User: The target is an Asp23/Gls24 family envelope stress response protein from Actinomycetota: MKDDLKGEGVEISREAVATLAAQAASAVPGVAACQQKTVESITSRVKREFVHKGVKVEREDGSYRLSVYLRVCYGVNLPSLAYEVARKVKDYVEGLTEVAVDEVEVVIEDVEMPD

The starting binder is a 123-residue nanobody: EVQLVESGGGLVQAGGSLRLSCAASGFTFGDYAMGWYRQAPGKQRVVVASISSDGTTKGSNSVKGRFTISRDNAKNTVYLQMNSLKPEDTAVYYCAKLVLISYGGFRIIFIFWGQGTQVTVSS

Predicted starting complex, target first:
Amino acid sequence: MKDDLKGEGVEISREAVATLAAQAASAVPGVAACQQKTVESITSRVKREFVHKGVKVEREDGSYRLSVYLRVCYGVNLPSLAYEVARKVKDYVEGLTEVAVDEVEVVIEDVEMPD
Amino acid sequence: EVQLVESGGGLVQAGGSLRLSCAASGFTFGDYAMGWYRQAPGKQRVVVASISSDGTTKGSNSVKGRFTISRDNAKNTVYLQMNSLKPEDTAVYYCAKLVLISYGGFRIIFIFWGQGTQVTVSS
Repeated sequence: MKDDLKGEGVEISREAVATLAAQAASAVPGVAACQQKTVESITSRVKREFVHKGVKVEREDGSYRLSVYLRVCYGVNLPSLAYEVARKVKDYVEGLTEVAVDEVEVVIEDVEMPD
Repeated sequence: EVQLVESGGGLVQAGGSLRLSCAASGFTFGDYAMGWYRQAPGKQRVVVASISSDGTTKGSNSVKGRFTISRDNAKNTVYLQMNSLKPEDTAVYYCAKLVLISYGGFRIIFIFWGQGTQVTVSS
């Protein structure tokens, strides 16, 4: 099964894609963690799904669809933070892999409360 | 502000049934998808079932055929009917409001949690 995109002399694994996405997401101010708190318990019909470091990587038609699972800090503007995460993930992954990212899904599962 | 209050948990023998309820307030209930999740001790919180604003449901394979999610928009309440309960169903069950925002190739999901209700299934 050839799940990884094979570029010009470079193979980029889905683990590497997930790592790049997690790095980009974690760099956004207000992200407390890029970790999946909830485990997807409904089996996908597409066998090419891959979840690593809080990022689900799905390959379709030579492009990626990514899901990023976050815990965020209290007091941030949630829609703005989510948009910036999505944009940074898309830009970073596309810039380093040269593979299109057709979709970024940002799942905010938790807010870290100050105490 | 969003408030989700679960009820209906408790102790039940294997093979028994329970019905969980989640009373919602602080938002226009009929506009949002809702879900039930569970968390067993030492494990991650997992989705059990979800229901869209239009009533379309989806359930996890682990509870297939045994659990049914439903909603009553007039009462701002989402339900989980749990039948044929097994000891492995023992967990804290959480009601969740699911907010989905989509634009451009970006999809954003916010999950708002209730306090949880304990379900214990004895053998």

How does it sit on the target?

Model: It has no reliably predicted position. All structures and binding effects here come from evaluating modelled interfaces, not from measurement. Numbering is sequential along each chain, with no antibody scheme. Each design mutates the best binder so far, called the template.

User: Would R107S, in CDR3, make binding weaker or stronger?

Model: R107 has no dependable contacts to begin with. Predicted binding is weaker, and the pose stays uncertain, so contacts cannot explain why.

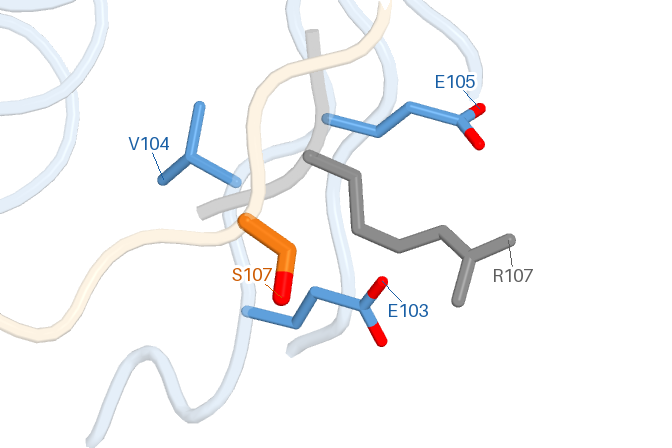
R107S beside target E103, V104 and E105, with the old side chain gray, the new one orange and target residues blue. The close-ups each come from a single predicted structure, whose polar contacts are dashed; the description keeps to bonds found in a majority of the models.

User: True or false: Y103L, I109Y and I111Y together change binding very little.

Model: These CDR3 residues also lack assignable partners. False; predicted binding deteriorates, again without an interpretable pose. The start remains the template.

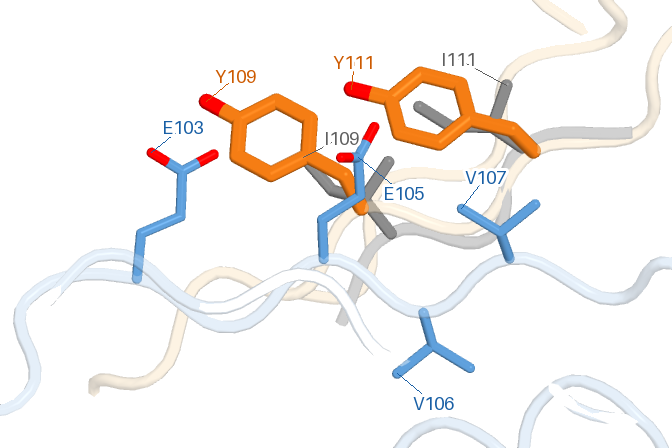
I109Y and I111Y near target E103, E105, V106 and V107, with the old binder laid onto the new pose.

User: Does binding rise after F110I, at another CDR3 position without established contacts?

Model: Yes, predicted binding rises greatly, and this becomes the template. A defined pose emerges, with CDR3 pairing along a target strand and I110 against target L78, P79 and I108. Isoleucine probably fits this hydrophobic patch better than a bulky ring.

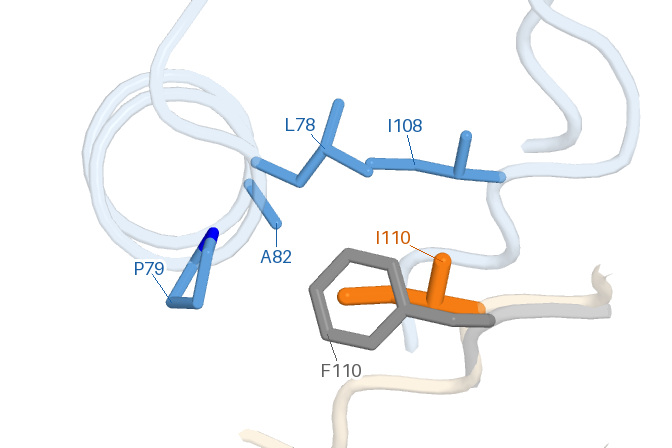
F110I among target L78, P79, A82 and I108.

User: Do F106T and R107P render the binder less effective?

Model: F106 touches target Y83, A86, R87, K90 and V104. R107 forms salt bridges with target E103 and E105, and backbone hydrogen bonds with V104 and V106. Yes, the design is predicted to be far less effective, with no settled pose. Lost aromatic packing and proline's missing backbone NH could both contribute.

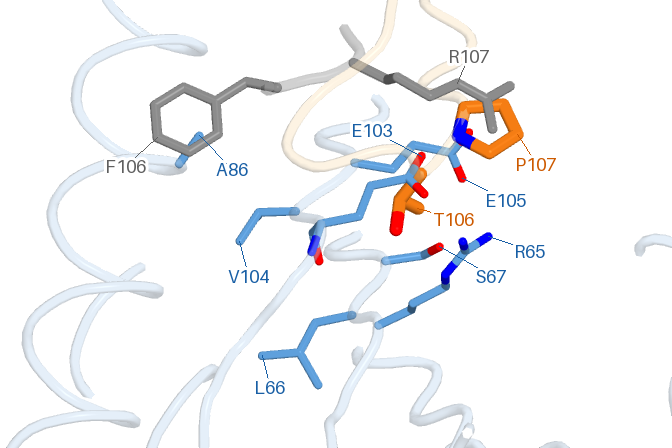
F106T and R107P laid onto the template's pose, near target A86, E103, V104 and E105.

User: Does the I108Y design bind more tightly than the template?

Model: Binder I108 rests against A82 and Y83 on the target's helix. No, modelled binding is much less tight, and placement becomes uncertain. Tyrosine may be too large for that space.

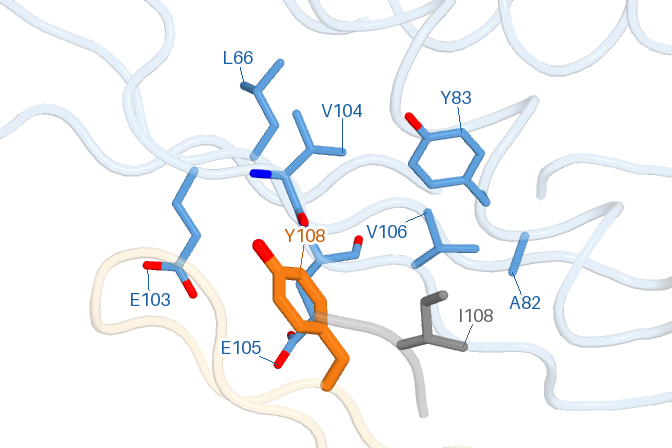
I108Y laid onto the template's pose, near target A82, Y83, V104 and V106.

User: Would K58E with R107F bind more weakly or more strongly?

Model: K58, in CDR2, has no consistent partner, while R107 pairs with target E103 and E105. More strongly, the prediction says, so both mutations enter the template. E58 touches target I42. F107 keeps the backbone bonds and lies against target R45, E103 and E105, although binder I111 loses target V107. The salt bridges appear dispensable here, but neither mutation can be credited alone.

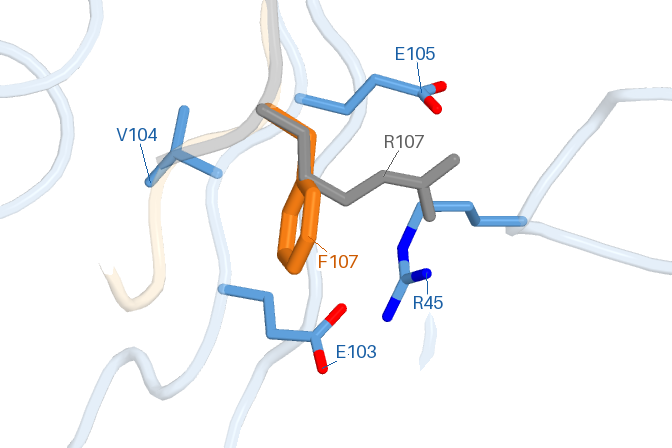
R107F beside target R45, E103, V104 and E105.

User: True or false: I111L changes binding very little.

Model: I111 touches target E109 and makes a backbone hydrogen bond with target I108. False; predicted binding deteriorates sharply, leaving no reliable pose. Isoleucine branches at its beta carbon, which favors extended strands, so leucine may support the pairing less well.

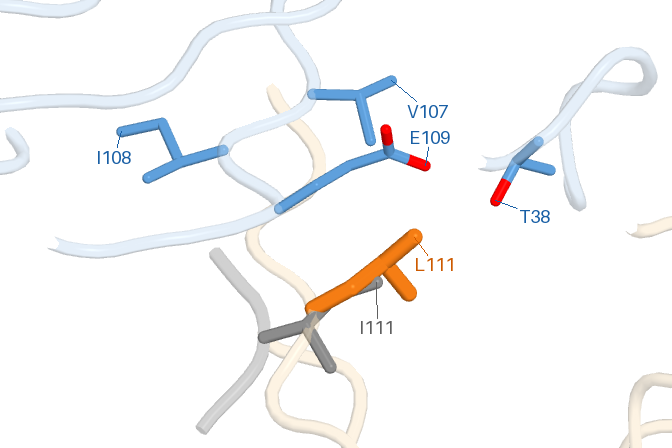
I111L near target T38, V107, I108 and E109.

User: Determine whether binding rises after F106T and I109Y.

Model: F106 lies against the target's helix and V104. I109 touches target E105 and V107, and its backbone bonds to target V106 and I108. No, predicted binding falls steeply, and the pose is unresolved. Threonine may give up helix packing while tyrosine crowds the strand.

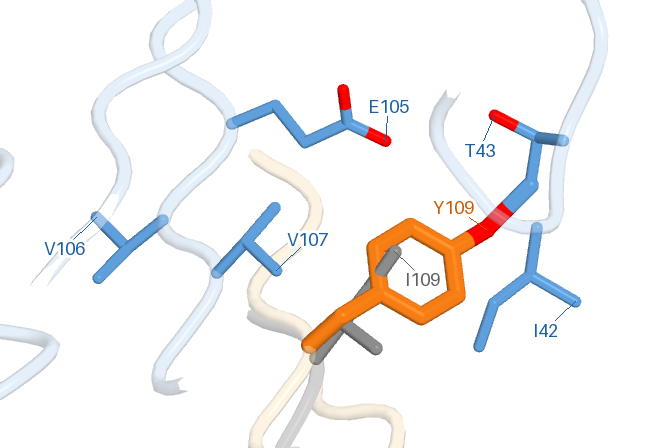
I109Y near target I42, T43, E105, V106 and V107.

User: Do I101V, Y103G and I111A make the binder less effective?

Model: I101 touches target P79, Y103 meets target Y83, and I111 engages target I108 and E109. Yes, far less effective in the prediction, with no trustworthy placement. Each mutation trims a side chain, plausibly removing support across CDR3.

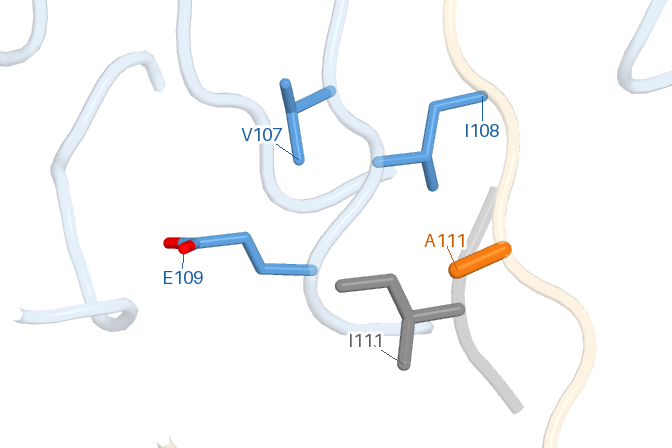
I111A beside target V107, I108 and E109.

User: Binder I108 sits against target A82 and Y83. Does I108H bind more tightly?

Model: No, it is expected to bind far less tightly, and its contacts cannot be assigned. Histidine and tyrosine both bring rings with polar groups, suggesting that this spot prefers an aliphatic side chain.

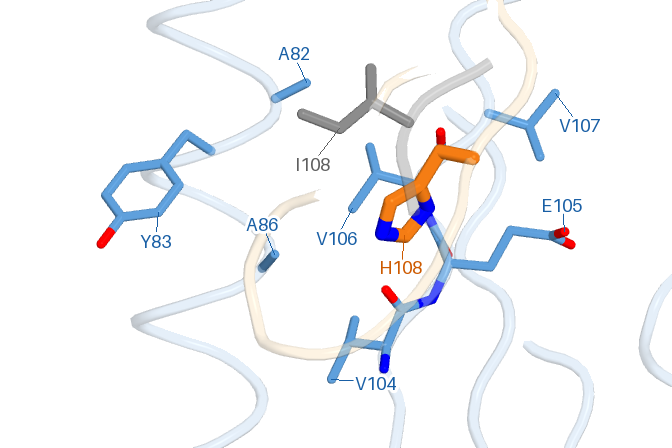
I108H laid onto the template's pose, near target A82, Y83, A86 and V106.

User: Would E58N, F106W and F107H together weaken or strengthen binding?

Model: E58 touches target I42, F106 the target's helix and V104, and F107 target R45, E103 and E105. Predicted binding is much weaker, without a clear pose. Tryptophan may overfill the phenylalanine site, though the other mutations could matter as much.

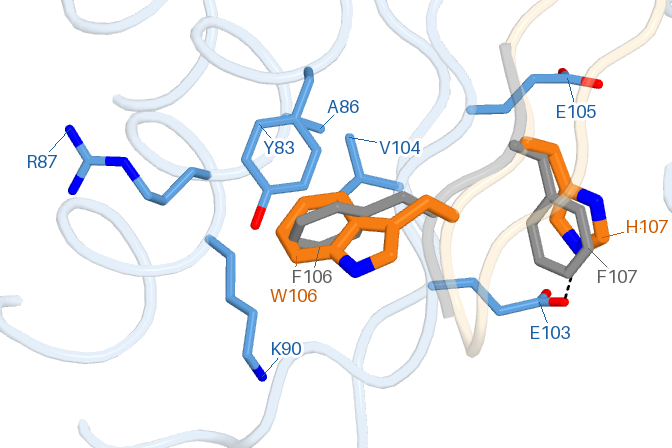
F106W and F107H near target Y83, A86, R87, K90, E103 and E105.

User: True or false: E58V, G105P and F107R change binding very little.

Model: E58 and F107 have the contacts just described, and G105's backbone bonds to target V104. False; predicted binding improves, and this design becomes the template. V58 touches target I42, P105 keeps the backbone bond, and R107 lies against target E103 and E105 with its strand pairing intact. Binder I111 regains target V107, while F106 loses target V104. Valine may suit its hydrophobic neighbor and proline may stiffen the loop, but neither effect is isolated.

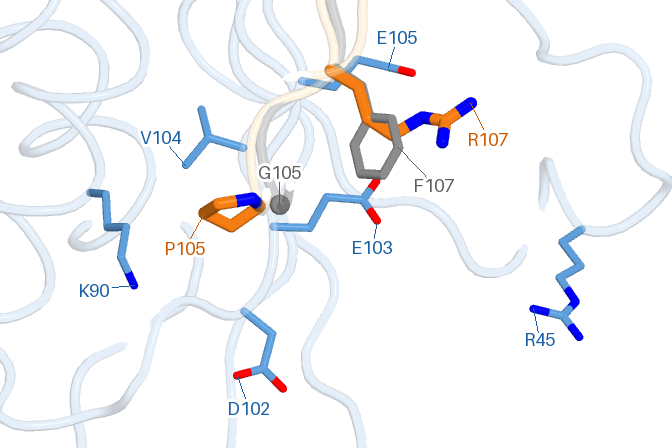
F107R and G105P near target R45, K90, D102, E103, V104 and E105.

User: Does binding rise after Y103L, F106T and I109T?

Model: Y103 touches target Y83; F106, target Y83, A86, R87 and K90; and I109, target E105 and V107. No, computed binding falls. L103 still meets target Y83, but T106 reaches only A86. T109 keeps its backbone bonds and target V107, losing E105. The pose survives, so thinner packing is a likely cause.

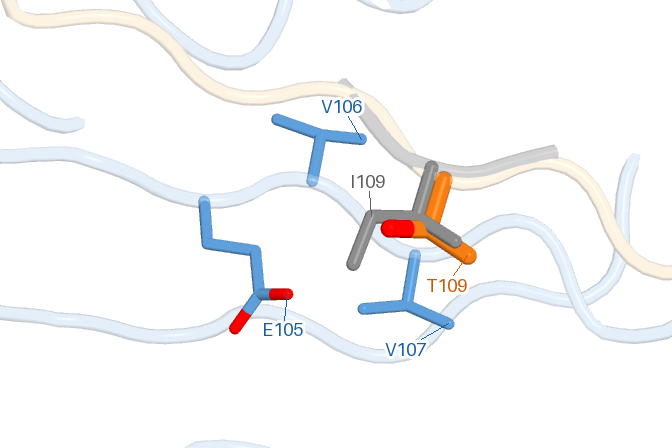
I109T beside target E105, V106 and V107.

User: Do V58K, F106G and I109Y render the binder less effective?

Model: V58 meets target I42, F106 the target's helix, and I109 its strand. Yes, predicted binding is far poorer, with no dependable pose. Glycine removes the ring altogether, lysine puts charge beside a hydrophobic residue, and tyrosine adds bulk. Any of these could contribute.

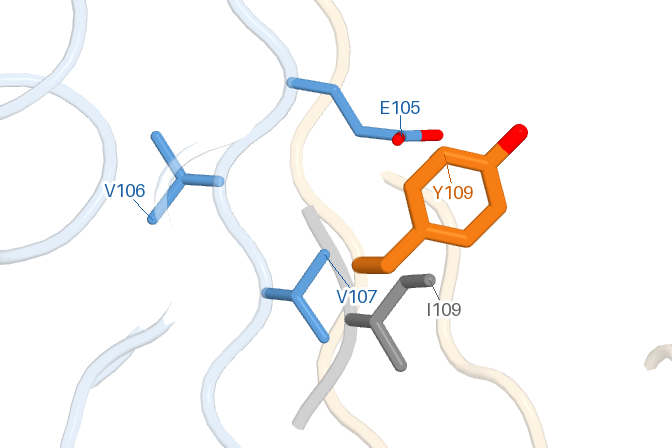
I109Y beside target E105, V106 and V107.

User: F106 covers target Y83, A86, R87 and K90. Does F106E alone give tighter binding?

Model: No, modelled binding is much looser, and the binder's position is unclear. Although target R87 and K90 are positive, their long carbon chains probably join Y83 and A86 in a surface better suited to a ring than a carboxylate.

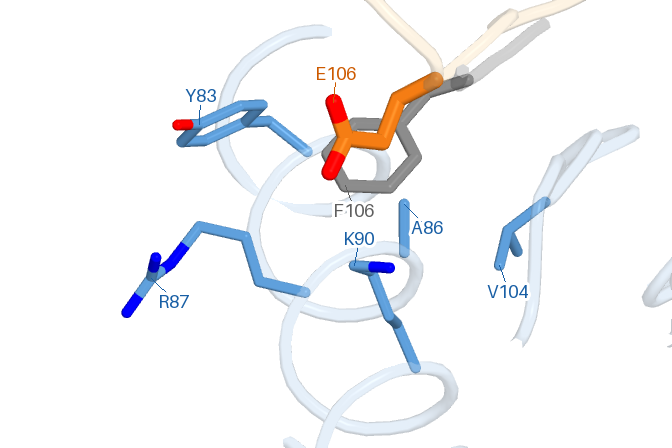
F106E among target Y83, A86, R87, K90 and V104.

User: I110 nestles against target L78, P79 and I108. Would I110V be weaker or stronger?

Model: Weaker, by prediction. V110 retains target L78 and I108 but loses P79, while binder F106 regains target V104. One carbon smaller, valine seems to underfill the patch.

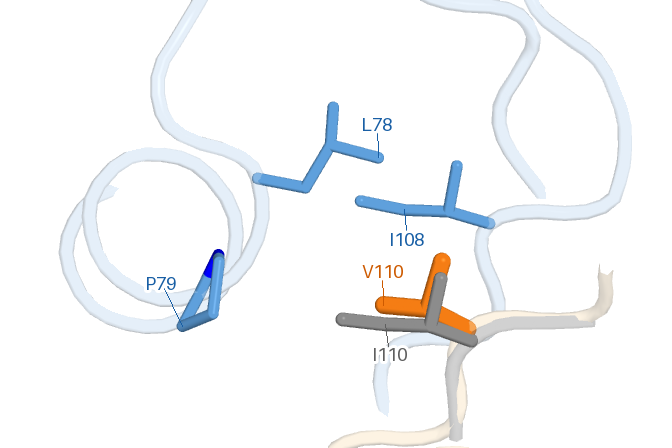
I110V among target L78, P79 and I108.

User: True or false: Y103L, I109T and I110F change binding very little.

Model: Y103 meets target Y83, I109 target E105 and V107, and I110 that same patch. False; predicted binding deteriorates greatly. L103 only grazes target Y83, and T109 loses target E105. F110 adds target A82, but binder I101 loses target P79 and binder I108 loses target Y83. The ring may wedge CDR3 away from the helix, consistent with F110I alone, though the accompanying mutations may add to the loss.

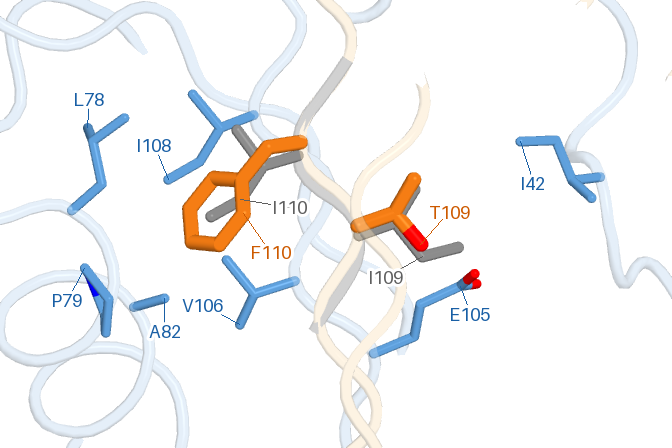
I109T and I110F near target L78, P79, A82, E105, V106 and I108.

User: P105's backbone bonds to target V104. Determine whether binding rises after P105L.

Model: No, predicted binding stays about flat, and the template keeps proline. L105 preserves the bond and touches target D102, while binder F106 regains target V104. The extra contacts bring no clear benefit, and proline's rigidity appears inessential.

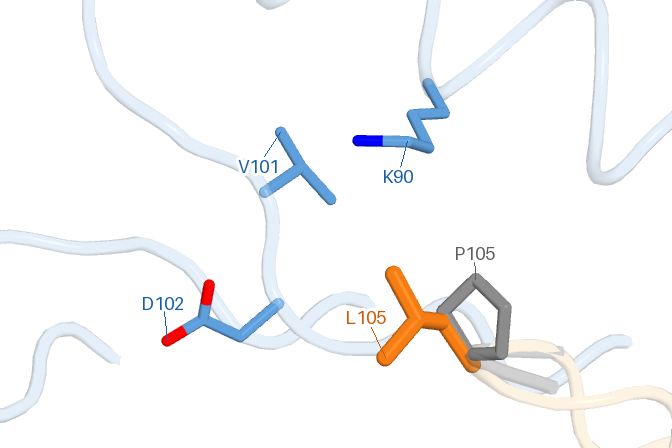
P105L near target K90, V101 and D102.

User: Which design ranks best overall?

Model: The one carrying K58V, G105P and F110I relative to the start: EVQLVESGGGLVQAGGSLRLSCAASGFTFGDYAMGWYRQAPGKQRVVVASISSDGTTVGSNSVKGRFTISRDNAKNTVYLQMNSLKPEDTAVYYCAKLVLISYGPFRIIIIFWGQGTQVTVSS

It is predicted to bind far better than the start, with moderate confidence in its interface.

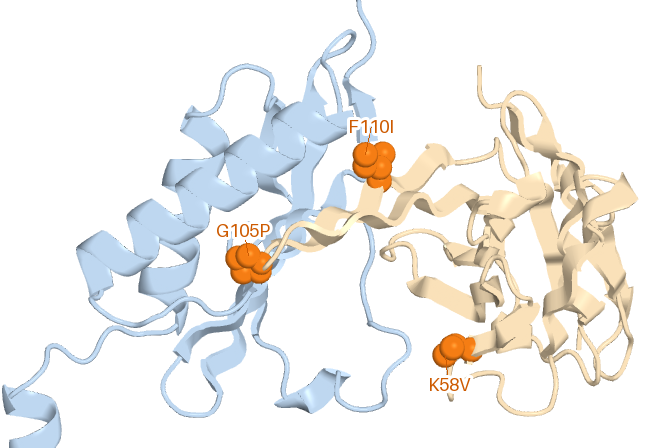
The whole final complex, with the target pale blue, the binder pale orange and side chains that differ from the start as orange spheres.

User: What does this target want from a binder?

Model: The predictions favor a CDR3 that extends the target's sheet, with binder positions 105, 107, 109 and 111 bonding to the backbone of target V104, V106 and I108. Framework residues, including Y37, V46, V47 and W113, join V58 against the target loop spanning Q36 to I42.

Facing the target's helix, they favor phenylalanine at binder 106 and isoleucine at 108 and 110. Fit at 110 is particularly clear: valine seems too small and phenylalanine too large. Along the strand, they favor isoleucine at binder 111 and, less certainly, 109, which changes only alongside other positions. There is more latitude at 105, which accepts proline or leucine, and at 107, where arginine and phenylalanine both appear in improved designs.

They disfavor serine at binder 107, glutamate at 106, polar rings at 108 and even leucine at 111. Combinations that shrink 106, put proline at 107 or put tyrosine at 109 also fare poorly. Overall, the predictions reward intact backbone pairing supported by closely fitting hydrophobic side chains.